Researcher: A serine at the end of a helix, flanked by hydrophobic residues, marks this site on the helix-turn-helix type 11 domain-containing protein from Secundilactobacillus kimchicus.

The target sequence is: MDLAVLKCLHVGATSKVTMKELKLRTQMSQRAIYDAIEVLRASGIPIMASRQGNNGGYFIAETENEKQAGIAQYKKQIATEQRNLKALQQAELSGWQMALEDDKTSQKPKIIVAVDQASDEEEIS

The starting nanobody, numbered sequentially rather than by an antibody scheme, is: EVQLVESGGGLVQAGESLRLSCAASGSTSDILMMGWYRQPPGKQREGVAAIYLYDQITYAESVKGRFAISKANAKNTVYLQMNSLRPEDTAVYYCKVALDGRQYWGQGTQVTVSS

In silico complex, binder last:
Amino acid sequence: MDLAVLKCLHVGATSKVTMKELKLRTQMSQRAIYDAIEVLRASGIPIMASRQGNNGGYFIAETENEKQAGIAQYKKQIATEQRNLKALQQAELSGWQMALEDDKTSQKPKIIVAVDQASDEEEIS
Amino acid sequence: EVQLVESGGGLVQAGESLRLSCAASGSTSDILMMGWYRQPPGKQREGVAAIYLYDQITYAESVKGRFAISKANAKNTVYLQMNSLRPEDTAVYYCKVALDGRQYWGQGTQVTVSS
Repeated sequence: MDLAVLKCLHVGATSKVTMKELKLRTQMSQRAIYDAIEVLRASGIPIMASRQGNNGGYFIAETENEKQAGIAQYKKQIATEQRNLKALQQAELSGWQMALEDDKTSQKPKIIVAVDQASDEEEIS
Repeated sequence: EVQLVESGGGLVQAGESLRLSCAASGSTSDILMMGWYRQPPGKQREGVAAIYLYDQITYAESVKGRFAISKANAKNTVYLQMNSLRPEDTAVYYCKVALDGRQYWGQGTQVTVSS
């Protein structure tokens, strides 16, 4: 476990450390810093991010208010992603499927069974 | 894995002090945080104090100035000095240790503060 990120963090929302500062002090890439924070959070350490225009700031939450504010921000992101996933699950492929429909032969699978099914008889070739 | 042994709970009068301790043993080479939580009667568990590997310390607002957390790294032991105790501090107190993607909890020790 890379502990360099934990060493840089401070307690309280007024003592944030930016991603830029973390990169300079740890000599780690942004991806490596994200990975370290994820492991620290999985260990139960309440590392919160505040949203900023260019870079996020990180701190160890001290109060329940700080913790709840950081969690609320994260919950909104999750809700948005859940809505996007649902939209993808319900998306129609009609345009793309129509463009890929093979018209060169009468081998197209037909909805023969749906039209005149009588038994579990025919498996179309 | 990690074993936690808590001690120091009991019954005291309001205004008195208690000191809780929690010793961690086993695979403890990278303890990231040691802390104390409490569950008052009929209420949800709440954080009390935590000390992190590089001596960052948190306190619940209700205990600031009265409680002090400390650790003995050589013994993998965390302490909670609880001064000026109030009946509202009555709870089961739990030790928690965070290490390497895992969290461990003690079984709890009862603290009762009578008025």

Modeller: All the structures and binding effects we discuss are computed, and none is measured.

Researcher: The binder's Leu32, in CDR1, rests against target Met1, Leu6 and Ile45. Its Gln56, in CDR2, hydrogen-bonds to the backbone of target Leu6 and Leu9 and touches Ile60. Would Leu32Met + Gln56Trp help or hurt the interaction?

Modeller: Hurt, in the prediction, so the starting design stays. The variant cannot be placed reliably. Tryptophan may be too bulky to replace glutamine's amide, but either change could be responsible.

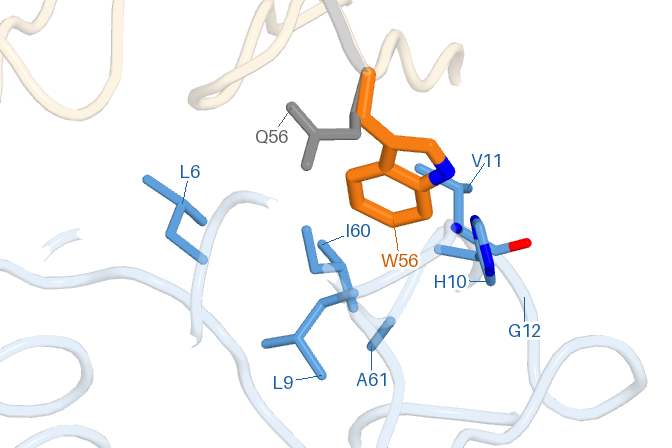
Gln56Trp overlaid on the earlier pose, with the old side chain gray, the new one orange, and target residues including Leu6, Leu9 and Ile60 blue. These views use one predicted model apiece and draw its polar contacts as dashes; the text goes by what most predictions agree on, which may be fewer bonds.

Researcher: Binder Ile57 grazes target Val11 and Glu62, while Gly101 in CDR3 makes a backbone hydrogen bond to that serine, target Ser43. With Ile57Val + Gly101Leu, is binding tightened or loosened?

Modeller: Tightened, by the look of the prediction, making this the best design so far. Leu101 keeps the bond and adds contact with target Val39 and Ala42, while Val57 stays peripheral. Binder Leu32 loses its packing against target Leu6 and Ile45, as does binder Ala98 against Ser43. Covering the helix's hydrophobic surface plausibly outweighs that, though the leucine's effect is not isolated.

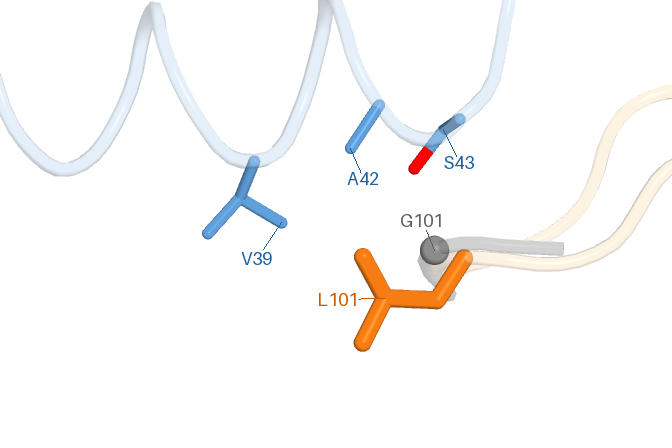
Gly101Leu beside target Val39, Ala42 and Ser43.

Researcher: Binder Gln56 still bonds to the backbone of target Leu6 and Leu9. What happens if we go with Gln56Glu?

Modeller: Predicted binding gets much weaker, with no dependable pose. Glutamate has nearly the same shape, but is charged and cannot donate hydrogen bonds. That suggests the target's backbone carbonyls need a donor here.

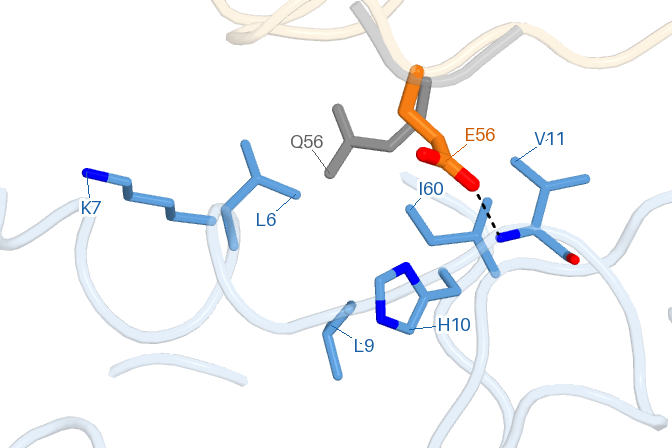
Gln56Glu among target Leu6, Leu9, Val11 and Ile60.

Researcher: Binder Tyr54 lies against target Leu3, Leu6 and Lys7, and binder Ala98 just brushes Ser43 and Ile45. Would Tyr54Asn + Ala98Asn help or hurt?

Modeller: Neither, really, as modelled, so the pair is not kept. Asn54 hydrogen-bonds to the target backbone at Leu9, and Asn98 at Ser43. Binder Leu32 and Leu53 gain packing, but Gln56 loses its bond to target Leu6 and its contact with Ile60, and binder Tyr59 loses a backbone bond to target Glu62. Gains and losses may cancel.

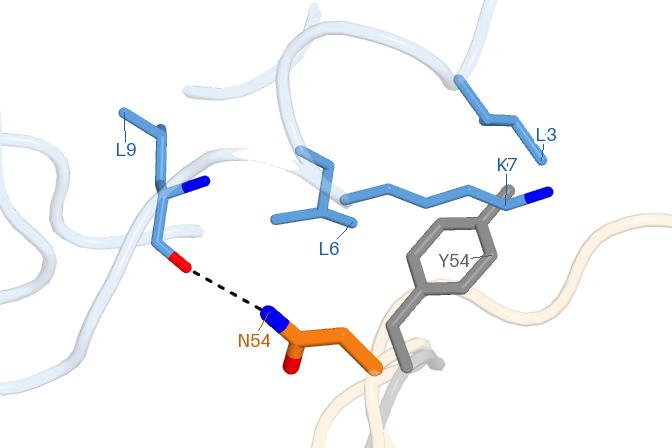
Tyr54Asn near target Leu3, Leu6, Lys7 and Leu9.

Researcher: In CDR3, Leu99 has a backbone hydrogen bond to target Ser43, which Arg102 only skims. Does Leu99Met + Arg102Tyr tighten or loosen binding?

Modeller: It loosens it greatly, the prediction says, and leaves the binder's placement uncertain. The old contacts don't explain so large a loss, though the loop's shape might depend on these side chains.

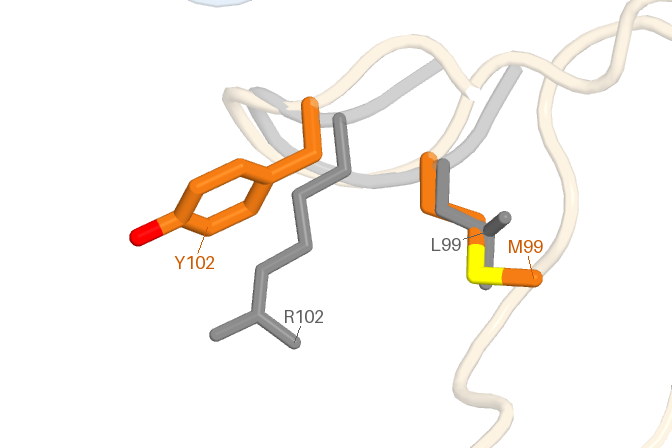
Leu99Met + Arg102Tyr, with no target residue near enough to draw.

Researcher: Binder Asp100 lightly touches target Val39 and Ser43, and Leu101 covers Val39 and Ala42 while bonding to Ser43. What happens with Asp100His + Leu101Val?

Modeller: Computed binding gets far weaker, and no clear pose emerges. Valine is shorter and branches next to the backbone, so it may miss the helix or strain the loop. The histidine could also be at fault.

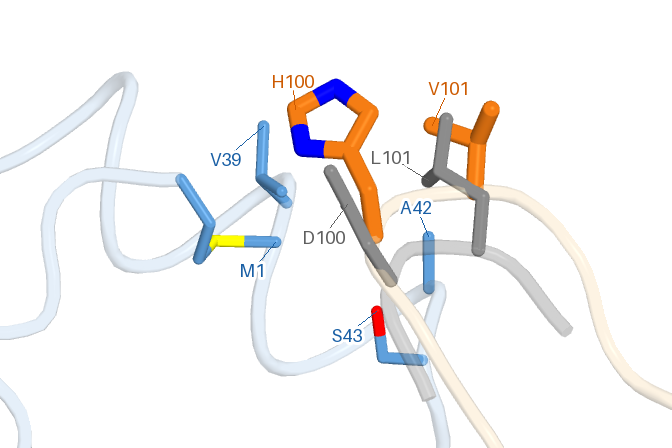
Asp100His + Leu101Val with target Met1, Val39, Ala42 and Ser43.

Researcher: Binder Ala98 still scarcely reaches target Ser43 and Ile45. Would Ala98Asn alone help or hurt?

Modeller: It is predicted to help, and this becomes the best design so far. Asn98 hydrogen-bonds to the Ser43 backbone, and binder Leu32 regains target Ile45, although Tyr59's bond to Glu62 and binder Gln103's packing against Ser43 go. The amide probably pays off by reaching a backbone group that alanine's methyl cannot bond with. It also suggests that Tyr54Asn offset this benefit earlier.

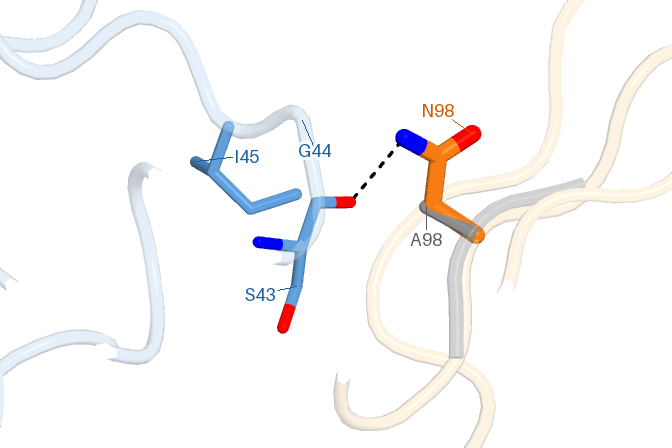
Ala98Asn beside target Ser43, Gly44 and Ile45.

Researcher: Binder Asp30 grazes target Leu3, and binder Thr58 sits against target Val11. With Asp30Ile + Thr58Lys, is binding tightened or loosened?

Modeller: Loosened sharply, as modelled, with no trustworthy pose. A long, charged lysine may fit poorly against Val11, even with target Glu62 nearby, or losing the aspartate may disturb CDR1.

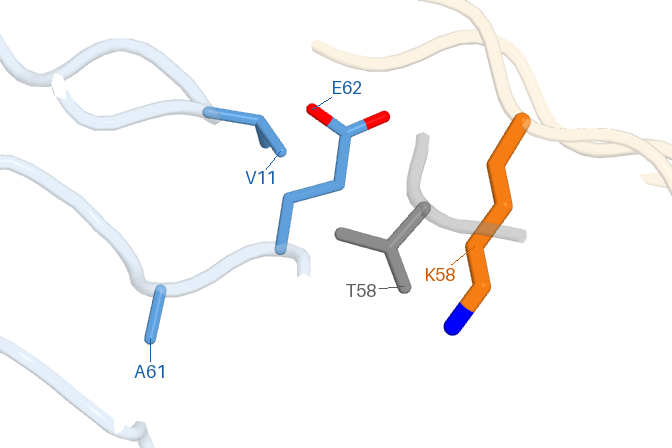
Thr58Lys near target Val11, Ala61 and Glu62.

Researcher: Binder Asn98 bonds to the target's Ser43 backbone, and Gln103 brushes target Ala42, Ser43 and Gly44. What does Asn98Ser + Gln103Phe do to binding?

Modeller: It is expected to get much weaker, and the new contacts are unclear. Serine may be too short to keep the bond, and phenylalanine may crowd the turn after the helix. Their effects can't be separated.

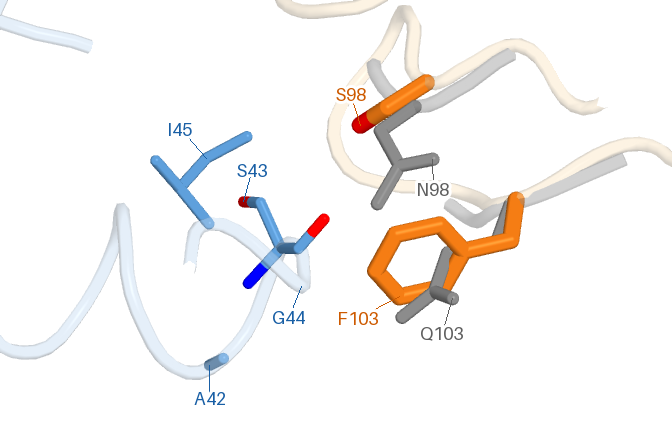
Asn98Ser + Gln103Phe overlaid on the earlier pose, by target Ala42, Ser43, Gly44 and Ile45.

Researcher: Binder Tyr54 leans on target Leu3, Leu6 and Lys7, and Asp100 now meets target Met1. Would Tyr54Ser + Asp100Ser help or hurt?

Modeller: Neither, by the prediction, so the best design so far stands. Ser54 makes no lasting contact, and Gln56 again lets go of target Leu6 and Ile60. Meanwhile Ser100 hydrogen-bonds to target Asp2, binder Leu32 gains target Leu6 and Leu40, and binder Tyr52 gains Val11. These may compensate for the missing ring.

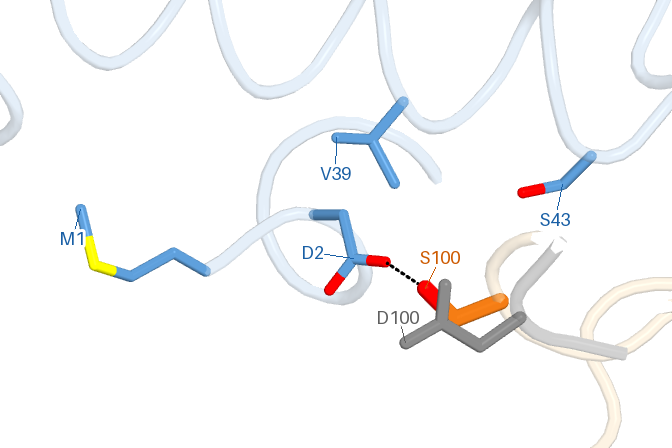
Asp100Ser with target Met1, Asp2, Val39 and Ser43.

Researcher: Binder Leu99 now only skims target Ser43, while Leu101 touches Ala42 and keeps its backbone bond to Ser43. Is binding tighter or looser with Leu99Lys + Leu101Glu?

Modeller: Far looser, as computed. Lys99 finds no stable partner. Glu101 still touches Ala42 but loses the Ser43 bond, while binder Asp100 picks one up and leaves target Met1. A carboxylate probably suits this nonpolar patch poorly, though the lysine may share the blame.

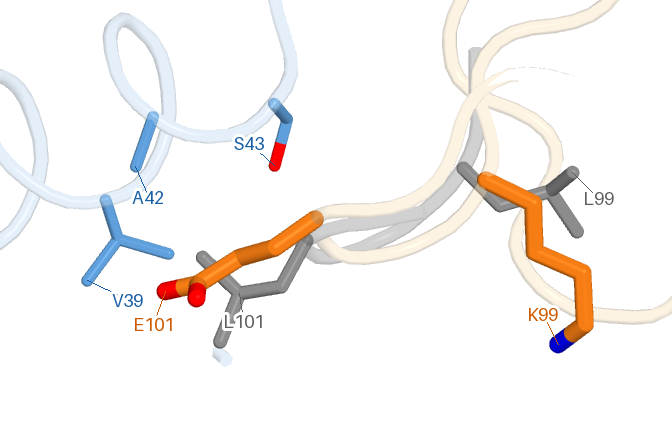
Leu99Lys + Leu101Glu near target Val39, Ala42 and Ser43.

Researcher: Binder Gln56 bonds to the backbone of target Leu6 and Leu9, and nestles against Val11 and Ile60. What happens if we go with Gln56Arg?

Modeller: Predicted binding falls steeply, without a settled pose. Arginine can donate hydrogen bonds, so donation alone seems insufficient. Glutamine's size and neutrality probably matter too.

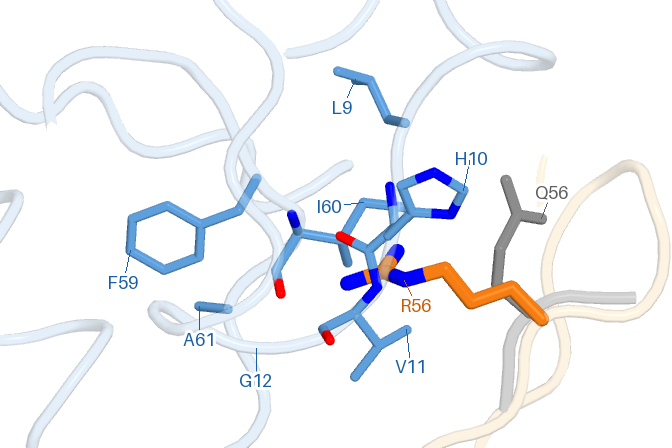
Gln56Arg overlaid on the earlier pose, among target Leu9, His10, Val11 and Ile60.

Researcher: Would Tyr54Val, replacing the binder's ring against target Leu3, Leu6 and Lys7, help or hurt?

Modeller: Hurt, and badly, in the prediction, with no reliable placement. Losing the ring may not be the whole reason, since asparagine and serine are tolerated alongside other changes. Valine's branching near the backbone might distort the CDR2 turn.

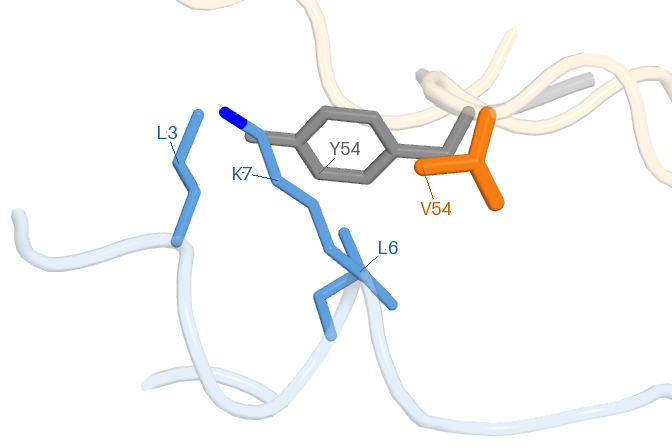
Tyr54Val beside target Leu3, Leu6 and Lys7.

Researcher: Binder Leu32 contacts target Met1 and Ile45. With Leu32Phe, is binding tightened or loosened?

Modeller: Greatly loosened, as modelled, and the pose is uncertain. Both side chains are hydrophobic, so shape is the likely problem: a rigid ring may not fit where leucine does.

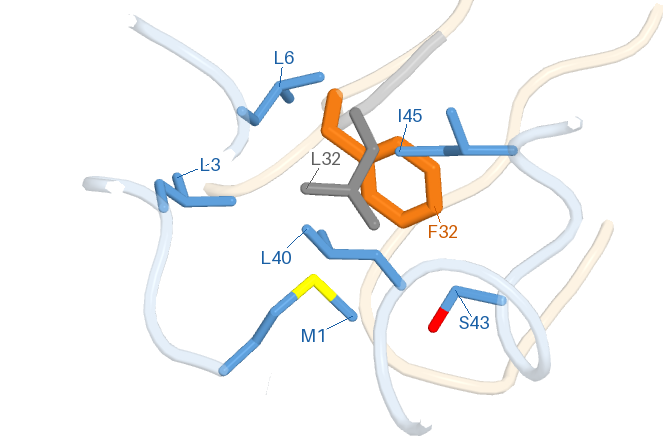
Leu32Phe among target Met1, Leu3, Leu6, Leu40 and Ile45.

Researcher: Binder Met33 just reaches target Ile45, and Gln56 holds the target backbone at Leu6 and Leu9. What happens with Met33Trp + Gln56Phe?

Modeller: Computed binding gets much weaker, with no convincing pose. Phenylalanine cannot make the amide's hydrogen bonds, and the loss matches the other replacements of Gln56, although tryptophan's bulk could contribute.

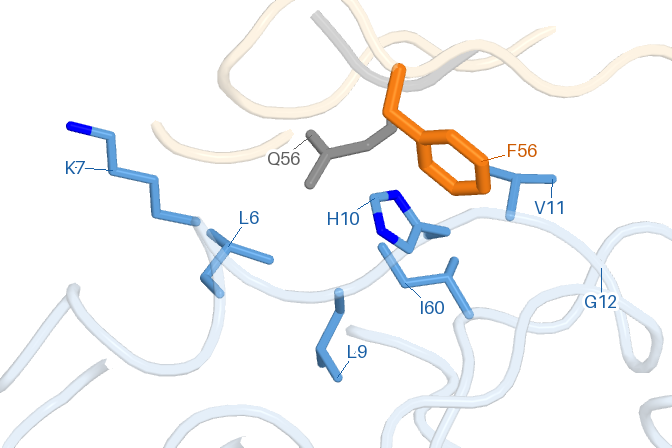
Gln56Phe overlaid on the earlier pose, near target Leu6, Leu9, Val11 and Ile60.

Researcher: Binder Thr58 rests on target Val11, and binder Asp100 on target Met1. Would Thr58Ala + Asp100Leu help or hurt?

Modeller: Help, according to the prediction, and both changes are kept. Ala58 still touches Val11, and Leu100 settles against target Val39. Binder Leu32 gains target Leu3, and Tyr59 recovers its backbone bond to Glu62. Binder Tyr52, Leu53 and Gln56 lose contact with target Pro46, Leu3 and Ile60, respectively. More hydrophobic cover on the helix may explain the gain, or alanine may let CDR2 sit closer. Neither change is isolated.

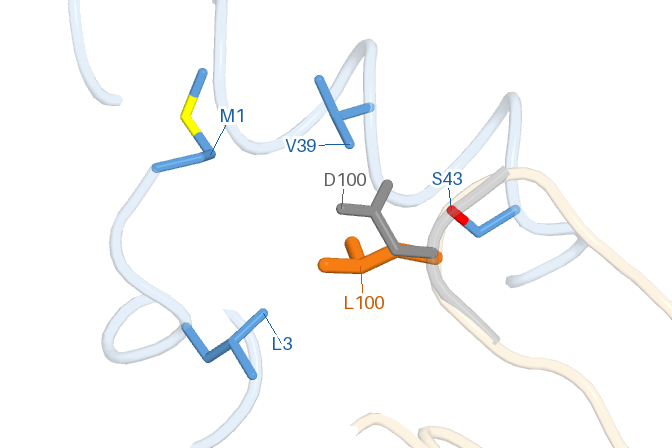
Asp100Leu with target Met1, Leu3, Val39 and Ser43.

Researcher: Which design is best overall?

Modeller: The one carrying Ile57Val + Thr58Ala + Ala98Asn + Asp100Leu + Gly101Leu. It is predicted to bind far better than the start, with moderate confidence in its interface.

Its sequence is: EVQLVESGGGLVQAGESLRLSCAASGSTSDILMMGWYRQPPGKQREGVAAIYLYDQVAYAESVKGRFAISKANAKNTVYLQMNSLRPEDTAVYYCKVNLLLRQYWGQGTQVTVSS

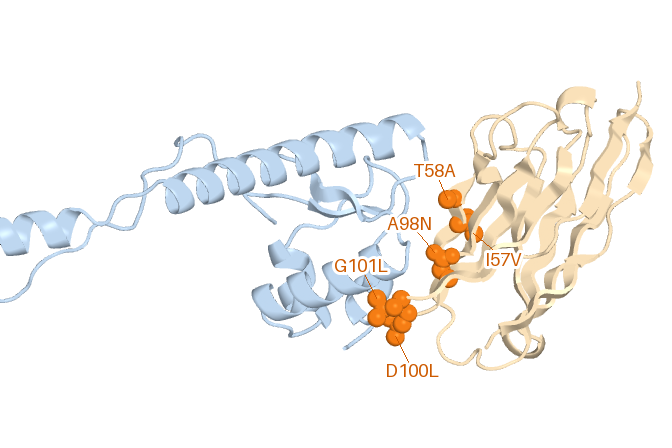
The whole final complex, with the target pale blue, the binder pale orange, and side chains that differ from the start as orange spheres.

Researcher: What does this target want from a binder?

Modeller: The predictions favor neutral amides that reach its exposed backbone: binder Gln56 at target Leu6 and Leu9, and binder Asn98 at target Ser43 and Gly44. Ala98Asn is the only improvement traced to a single change. They also favor leucines at binder positions 100 and 101, covering target Val39 and Ala42, with the backbone bond from 101 to Ser43 preserved.

Around these, binder Tyr52 lies against target Val11, Ile45 and Ile60, binder Tyr54 against Leu6 and Lys7, and binder Leu32 against Leu3. A small residue at 58 suffices for Val11. Target Glu62 takes a backbone bond from binder Tyr59 and a salt bridge from the framework's Lys64.

The predictions argue against charge at binder position 56, valine at 54 and phenylalanine at 32. Less certainly, because the evidence comes from paired changes, they disfavor aromatics at 56, lysine at 58, serine at 98, and replacing Leu99 or Leu101. Even on this hydrophobic site, a nonpolar side chain seems to help only where its shape fits.